Substitutions in a minibinder against a DUF3857 protein

A loop glutamate stood out in the binding site of this target, a DUF3857 domain-containing protein from Spirochaetota. It lay beside a face of strands bearing both hydrophobic side chains and arginines.

The target sequence: MNVKQKPLIFILFFTLFMNTYPELLKEEIYFNADNTAKPIAKRFYQYDENNFIIKIIENYSETNDIIELKYTYDAEILRTVEEYHNGSRVKYSVFNYKNGIPENKTDYDNNEKVVLKRQFTFKTNQLSEISDFLPNGVYLGKRVFNYTSGILDSEYTENEIGYRMVHRVYTRANGLIVKVEMYIRDRLIRVIERKYEKHEIKENQFDLQNNFWDIR

The starting minibinder: MKLKKEVREDIAEELEKVIQFQLEENKGSPELEDNLKIVVKVHAKQAMSDFNVPVDQKKIDKFVEEIIKAKDDPEKRKKAIKKFINEVFG

Predicted structure:
């Protein structure tokens, strides 16, 4: 049940500096763990007037490559993501729903052939796993999201043999994920700084946990 | 983006093991080569994406072909994987 924001609007006149606006992820800065003074890549997030993500732009420092992800909605429901490399589309994905809940995402190549299906598993209304399959059902591993008291604090990948390779540990400040540390096995290899921008919310509901829609 | 040798070795070891696993699981299947092509492509793309290297379809296609040609030769596969990982992350 969505709650109207009239009391929050009313409070805005009296408590403007009390963080009554949501904070939207605006930028991520990637560093090698052994050199946190030199960014290796940056991601920039763009939103529409209703605070739905519509574009992610990734810039790579050494190659000057630009990757764009373009998000398309139907009645505020995410339908497709297109991936562009230096202006040329290389992949697109279609999100499929069951009973209004994201069920899976189908990835297509540029010949419109299905190349991957990603199955979403939710527990207690939180994304718990993303499992990867070939179109014919062959399992390729999963991404697992770990929560402590309902708060996402880490995630890992597990390949089809059950080996955990990539592990991401989240650090929060004021409820927001401000840093991600990425490991292979026990080796820290990347540090990601996350920067936010305050944004005015209109009457539309906004997903404050944007960190889970980083699904390609 | 460069990764240290130890990290590249860990990634290469994982690829070798998952490819070997898929070969064993699809042994005798008429779809083995088609399935293996997609498996290798998906794992290669995921590794490049995870470690902030723009996906390069030409490099991936060449790697896929090398793995398919070496489906019955673990040492040739290991060499092809090491070459790919060093080319991409070295």
């Amino acid at each position: 049940m969505n709650v109207k924001q009239k009391p929050l609007i009313f409070i805005l006149f009296f408590t403007l500096f009390m963080n009554t606006y949501p904070e939207l992820l605006k930028e991520e800065i990637y560093f090698n763990a052994d050199n946190t003074a030199k960014p290796i890549a940056k991601r920039f997030y763009q939103y529409d007037e209703n605070n739905f993500i519509i574009k992610i732009i990734e810039n790579y420092s050494e190659t000057n490559d630009i990757i764009e992800l373009k998000y398309t909605y139907d009645a505020e429901i995410l339908r497709t993501v297109e991936e562009y490399h230096n202006g040329s589309r290389v992949k697109y994905s279609v999100f499929n729903y069951k009973n209004g809940i994201p069920e899976n995402k189908t990835d297509y190549d540029n010949n419109e052939k299905v190349v991957l299906k990603r199955q979403f598993t939710f527990k207690t209304n939180q994304l718990s796993e993303i499992s990867d399959f070939l179109p014919n059902g062959v399992y390729l591993g999963k991404r697992v999201f770990n929560y402590t008291s309902g708060i996402l604090d880490s995630e890992y990948t597990e390949n089809e043999i059950g080996y955990r390779m990539v592990h991401r540990v989240y650090t929060r400040a004021n409820g927001l994920i401000v840093k991600v540390e990425m490991y292979i096995r026990d080796r820290l290899i990347r540090v990601i700084e996350r920067k936010y921008e305050k944004h005015e919310i209109k009457e539309n509901q906004f997903d404050l946990q944007n960190n889970f829609w980083d699904i390609r | 983006m460069k990764l240290k040798k130890e990290v590249r070795e860990d990634i290469a070891e994982e690829l070798e093991k998952v490819i070997q696993f898929q070969l064993e699981e699809n042994k005798g299947s008429p779809e083995l080569e088609d399935n293996l092509k997609i498996v290798v492509k998906v794992h290669a793309k995921q590794a490049m994406s995870d470690f902030n290297v723009p996906v390069d379809q030409k490099k991936i296609d060449k790697f896929v072909e090398e793995i398919i040609k070496a489906k019955d030769d673990p040492e040739k596969r290991k060499k092809a994987i090491k070459k790919f990982i060093n080319e991409v992350f070295g």

That glutamate was E160. The binder had 90 residues, so higher numbers always mean the target, and lower ones mean the binder unless marked otherwise. Its first helix ran past R185 and E160, its second crossed from L134 to I189, and the following loop reached the target's Y60 and H85. All structures and outcomes were computed rather than measured, with each change judged from a model's prediction of the interface. Each mutant was made from the working design, the best so far.

Mutant 1. V18A and Q22L changed the first helix, where V18 rested on N159 and E160, and Q22 hydrogen-bonded to E160 and the Y139 backbone. Predicted affinity was far lower. A18 only grazed the loop and L22 found no steady partner. Leucine's side chain cannot hydrogen-bond, a plausible cause, though the smaller alanine may have contributed.

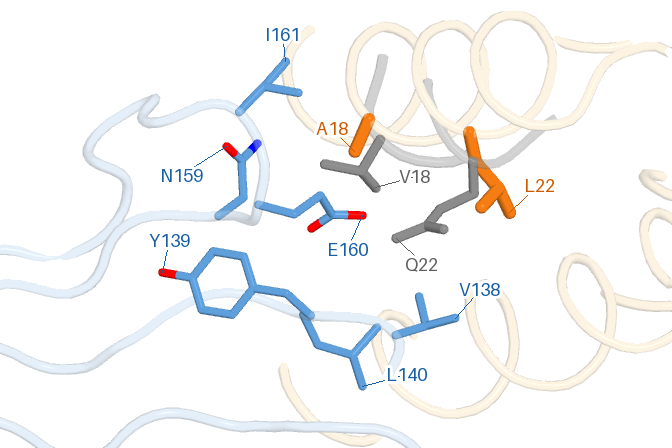
V18A and Q22L near Y139, N159 and E160, with old side chains gray, new ones orange and target residues blue. Throughout, dashed lines are the polar contacts of just the one model drawn; only those that persist from model to model count as bonds in the text.

Mutant 2. N35M replaced a second-helix residue that touched L134 and hydrogen-bonded to N136, while V55I altered a loop contact with the target's H85. Predicted affinity hardly moved. Both positions kept their packing but lost their hydrogen bonds, which apparently mattered little.

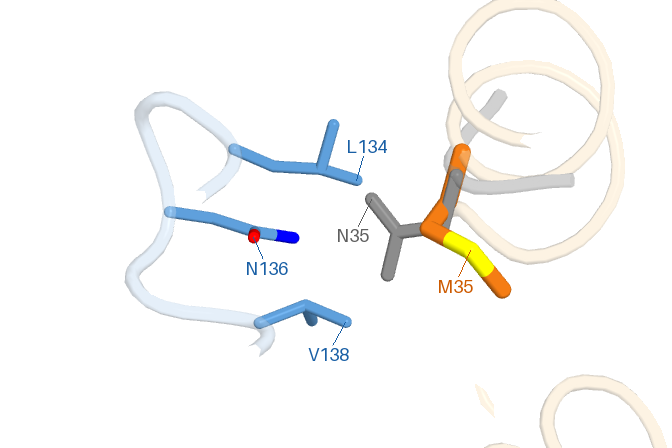
N35M beside the target's L134, N136 and V138.

Mutant 3. K17E reversed a first-helix charge lying against Y163, together with V55I at the target's H85. The model found binding about as likely as before. I55 kept its packing and E17 merely brushed I161 and Y163, suggesting that the lysine's contact was dispensable.

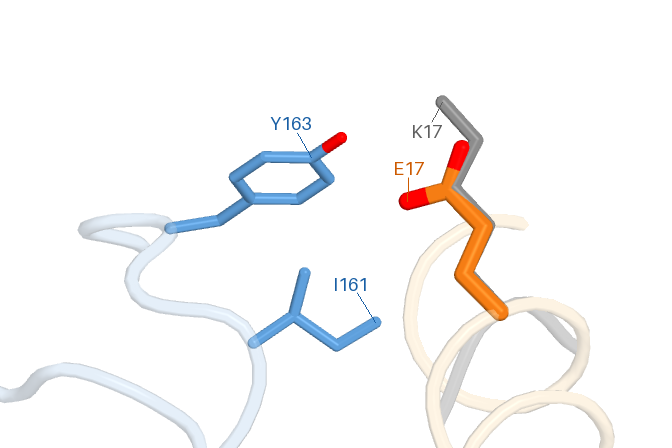
K17E near the target's I161 and Y163.

Mutant 4. M1G removed a terminal side chain lying on the target's I40 and Y60, and N35M returned beside L134 and N136. This was a predicted gain, and it became the working design. G1 scarcely met the target, M35 stayed on L134, and Q22 added packing against E160. N35M had brought no gain alongside V55I, which hinted at M1G, but neither was tested alone.

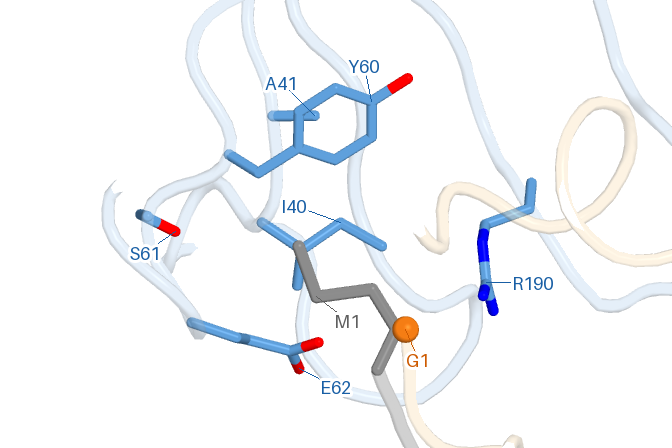
M1G near the target's I40, Y60, E62 and R190.

Mutant 5. E6D and D10A changed first-helix acids, E6 touching R187 and D10 salt-bridging to R185 and R187. With them came K17F at Y163 and M35Q at L134. Predicted binding held level. D6 paired with R187, A10 and F17 kept their packing, and Q35 hydrogen-bonded to N136, perhaps offsetting the lost bridges.

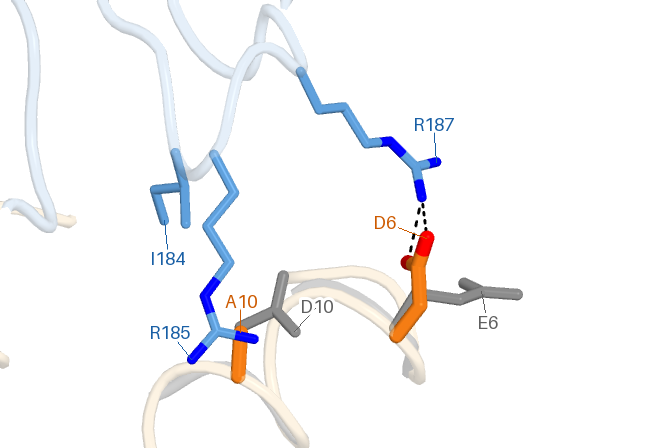
D10A and E6D beside the target's I184, R185 and R187.

Mutant 6. I11S and V18I altered contacts with I184 and the E160 loop, H43N replaced a second-helix hydrogen-bond partner of E160, and F51W enlarged a ring seated on V166, M182, I184 and I189. The mutant was predicted to bind far worse. The model could not place it reliably, so no contacts explained the result. Lost hydrophobic packing, a shorter reach toward E160 and crowding were all possible.

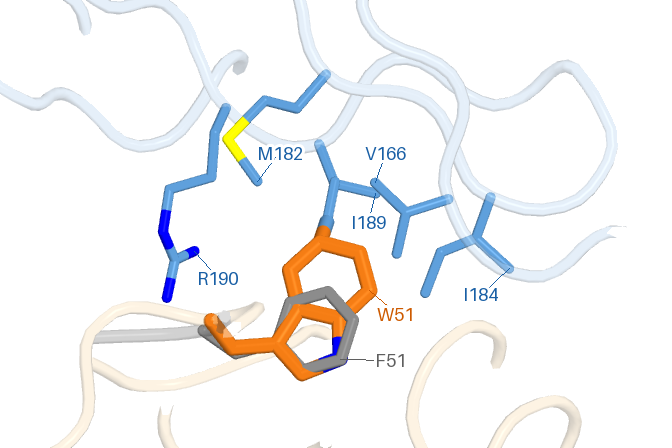
F51W with the target's V166, M182, I184 and I189.

Mutant 7. K4P removed a salt bridge from the opening loop to the target's D34, and L23I changed a first-helix residue with no regular partner. There was no appreciable predicted change. Neither new residue held a steady contact, so that bridge seemed expendable.

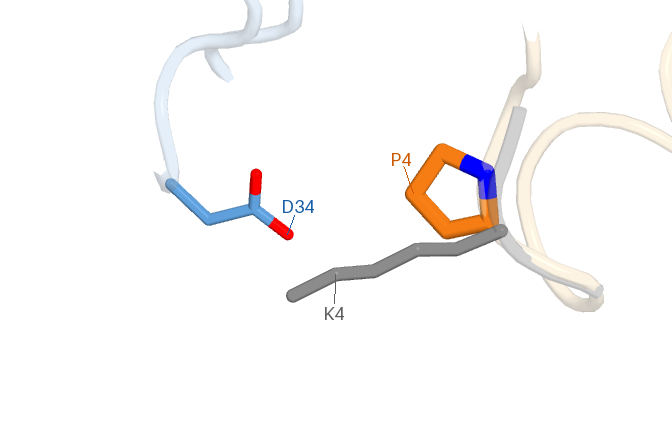
K4P near the target's D34.

Mutant 8. V18I added a carbon against N159, E160 and I161, while I38V removed one in the second helix against L134. Predicted affinity stayed similar. I18 still met N159 and E160, and V38 still reached L134, suggesting some latitude in size.

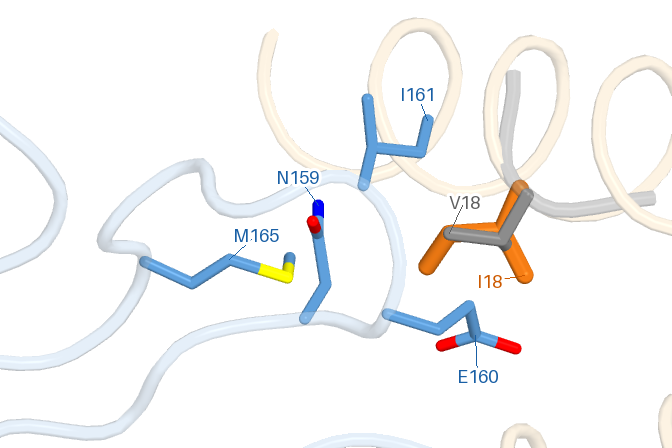
V18I beside the target's N159, E160 and I161.

Mutant 9. K2Q changed a loosely contacting loop residue, E6D the neighbor of R187, F21Y a first-helix ring on E160 and I161, and F51L the ring on the hydrophobic patch around I184. Modelled binding was much the same. L51 kept I184 and the backbone bond to R190 but lost the rest of the patch. Y21 held its place and D6 gained a salt bridge to R187, possibly compensating.

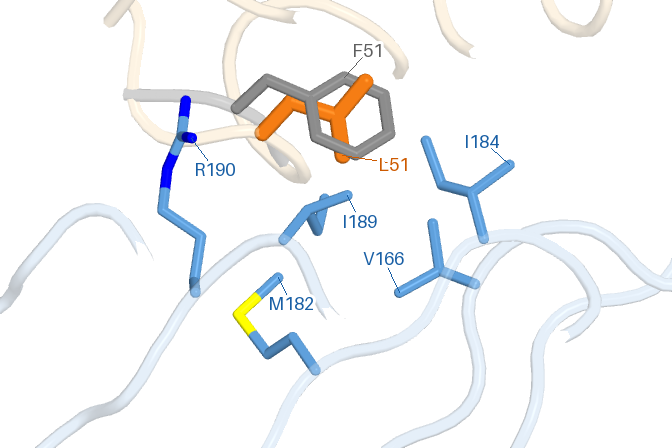
F51L with the target's V166, M182, I184 and I189.

Mutant 10. K2Q recurred at the periphery, with V18L at the E160 loop, V39T in the second helix against L140, and N52Y. The loop residue N52 had hydrogen-bonded to R190 and touched the target's Y30, I40 and Y60. A large predicted loss followed. L18 stayed on its loop, Y52 packed against R190 without the hydrogen bond, and polar T39 hardly reached L140. E14 and Q22 also lost their bonds to N159 and Y139, so disruption around E160 was a plausible cause, though no single substitution could be blamed.

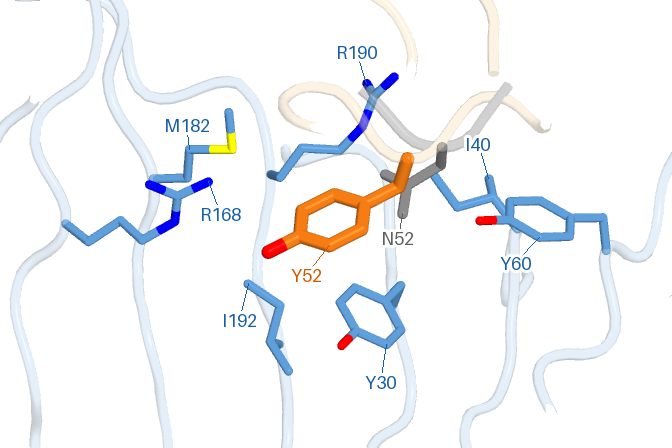
N52Y among the target's Y30, M182, R190 and I192.

Mutant 11. D10A removed the acid paired with R185 and R187, and P54V replaced a loop proline on the target's Y60 and D65. Predicted affinity was essentially unchanged. A10 still touched R185, and V54 additionally reached the target's I67 and H85. The salt bridges may have been worth little, as is common where water competes.

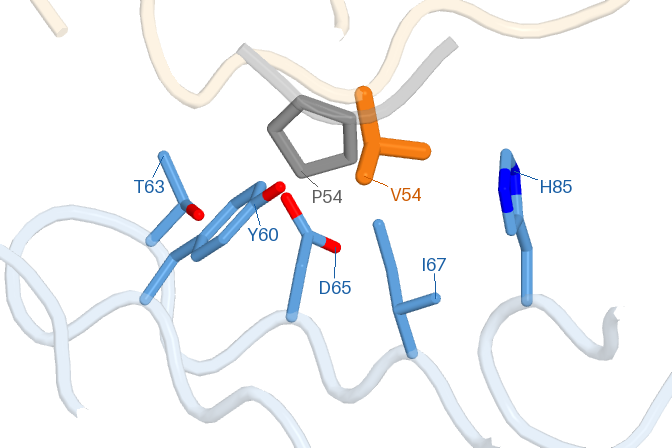
P54V near the target's Y60, D65, I67 and H85.

Mutant 12. H43I replaced the histidine bonded to E160, and V53M lengthened a loop residue that grazed the target's Y60. The pair was predicted to destabilize the complex. Both new side chains made only glancing contact, and Q22 lost its bond to Y139. Depriving E160 of a polar partner seemed the likelier cause, although H43I was not isolated.

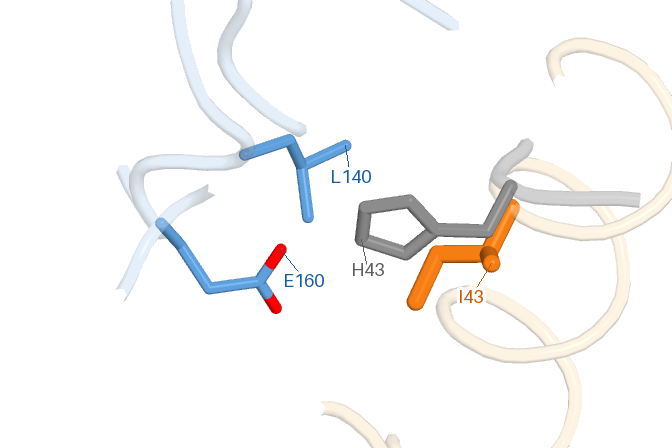
H43I beside the target's L140 and E160.

Mutant 13. K4S and D10I removed salt bridges to the target's D34, R185 and R187. E14N shortened a first-helix residue bonded to N159, and N52M replaced the amide bonded to R190. The mutant was predicted to bind about equally well. Those polar links disappeared, but I10 lay on I184 and R185, N14 on M165, and M52 on the target's Y30 and Y60. New backbone bonds from G1 may have helped balance the losses.

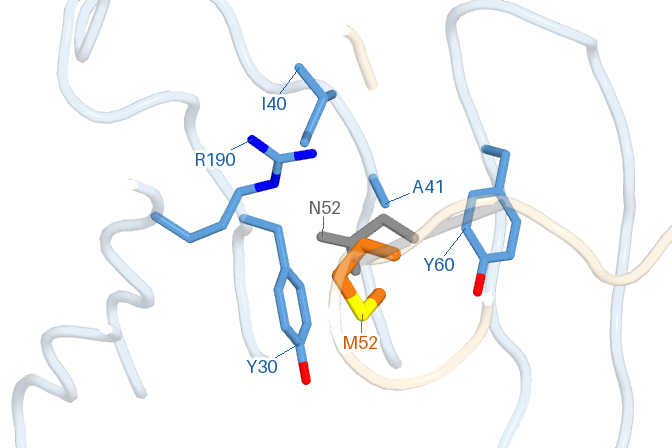
N52M near the target's Y30, Y60 and R190.

Mutant 14. E13D shortened a first-helix acid paired with R185, and I38V trimmed the contact with L134. Neither gain nor loss was predicted. Both interactions survived, presumably because the shorter side chains still reached.

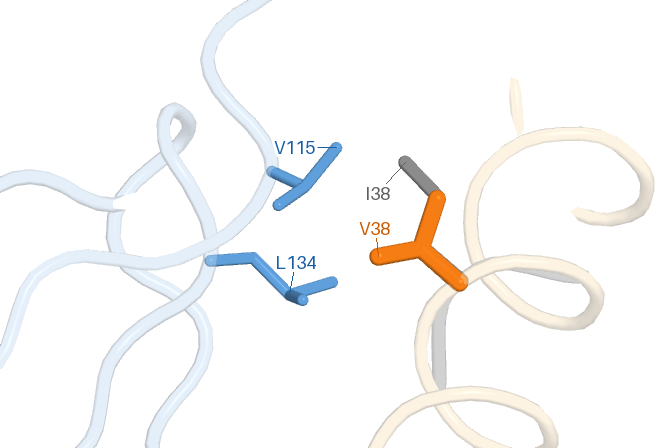
I38V beside the target's V115 and L134.

Mutant 15. K2E reversed a peripheral charge, and F51D replaced the ring on V166, M182, I184 and I189 with an acid. By the model, this mutant was less likely to bind. E2 stayed marginal, D51 kept only its backbone bond to R190, and N52 lost its own bond there. A carboxylate probably suited this hydrophobic patch poorly, though K2E may have shared responsibility.

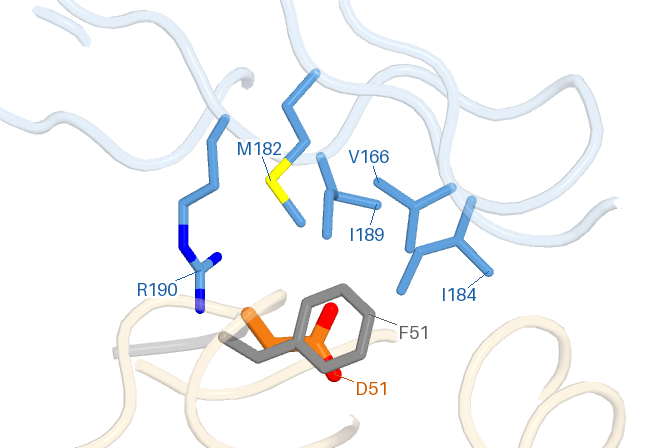
F51D with the target's M182, I184, I189 and R190.

Mutant 16. D10N and E13L neutralized acids paired with R185, F51I changed the residue on the hydrophobic patch, and V53P stiffened the loop near the target's Y60. Predicted affinity remained comparable. The binder shifted, however, bringing I51 onto the target's Y30 and Y60, with P53 also on Y60. That new packing may have made up for I51 leaving the patch.

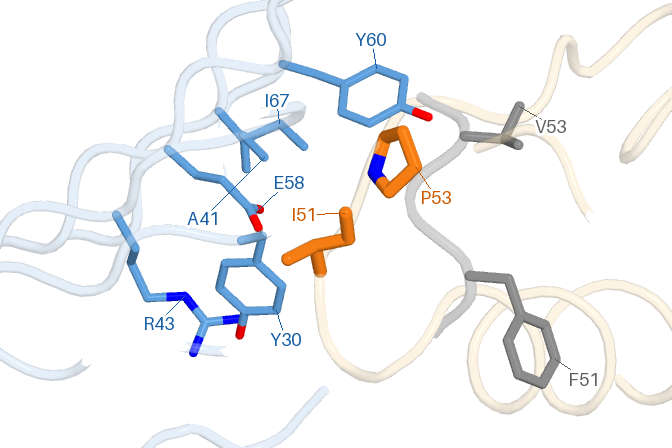
F51I and V53P near the target's Y30 and Y60, with the old binder overlaid on the new pose.

Mutant 17. D10I and E13D changed the partners of R185, while V18A and F21Y changed residues resting on the E160 loop. The model saw little difference in binding. I10 lay on I184 and R185, Y21 retained the ring's contacts, and D13 and A18 made only faint ones. Tolerance of V18A here pointed to Q22L as the likelier problem in mutant 1.

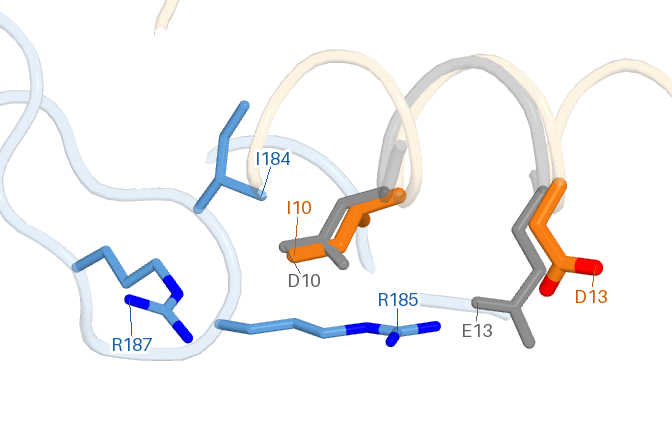
D10I and E13D beside the target's I184, R185 and R187.

Mutant 18. K2G and K4P removed lysines from the opening loop, the latter paired with the target's D34. V39A shrank the contact with L140, and Q57L changed a third-helix residue without a steady partner. Predicted affinity was higher, and this became the working design. P4 settled on I189, A39 on L134 and L57 on the target's V90, while E25 reached V138 and N26 hydrogen-bonded to N136. The smaller alanine may have let the helices sit closer, but the credit belonged to the whole set.

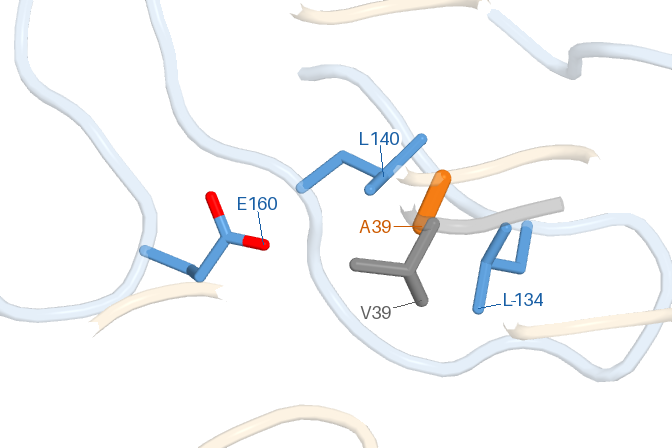
V39A near the target's L134, L140 and E160.

The best design overall was mutant 18, carrying M1G, K2G, K4P, N35M, V39A and Q57L, and its interface was predicted with confidence.

Its sequence: GGLPKEVREDIAEELEKVIQFQLEENKGSPELEDMLKIAVKVHAKQAMSDFNVPVDLKKIDKFVEEIIKAKDDPEKRKKAIKKFINEVFG

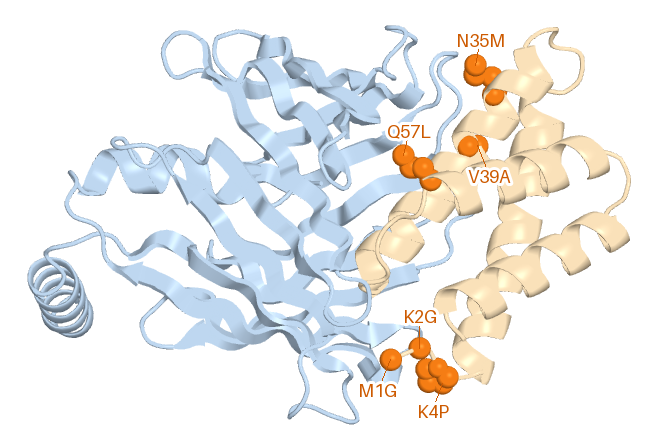
The final complex, with the target pale blue, the binder pale orange and side chains that differ from the start as orange spheres.

The predictions favored hydrogen-bond donors facing the target's E160, supplied by binder Q22 and H43, with an aromatic ring at position 21 against the same loop. They also favored a hydrophobic residue at 51, where phenylalanine covered V166, M182, I184 and I189. Leucine was tolerated there alongside other changes, as was isoleucine with a shifted pose. The best design placed nonpolar side chains at 35, 38 and 39 around L134, leucine at 57 against the target's V90, and glycines and proline in the opening loop, although these changes were only tested in groups. Salt bridges from positions 4, 10 and 13 appeared negotiable.

The predictions argued against aliphatic replacements at 22 or 43 and an acid at 51. Serine at 11, leucine at 18, threonine at 39, asparagine at 43, tryptophan at 51 and tyrosine at 52 also warranted caution, since each appeared only in a combination with a large predicted loss.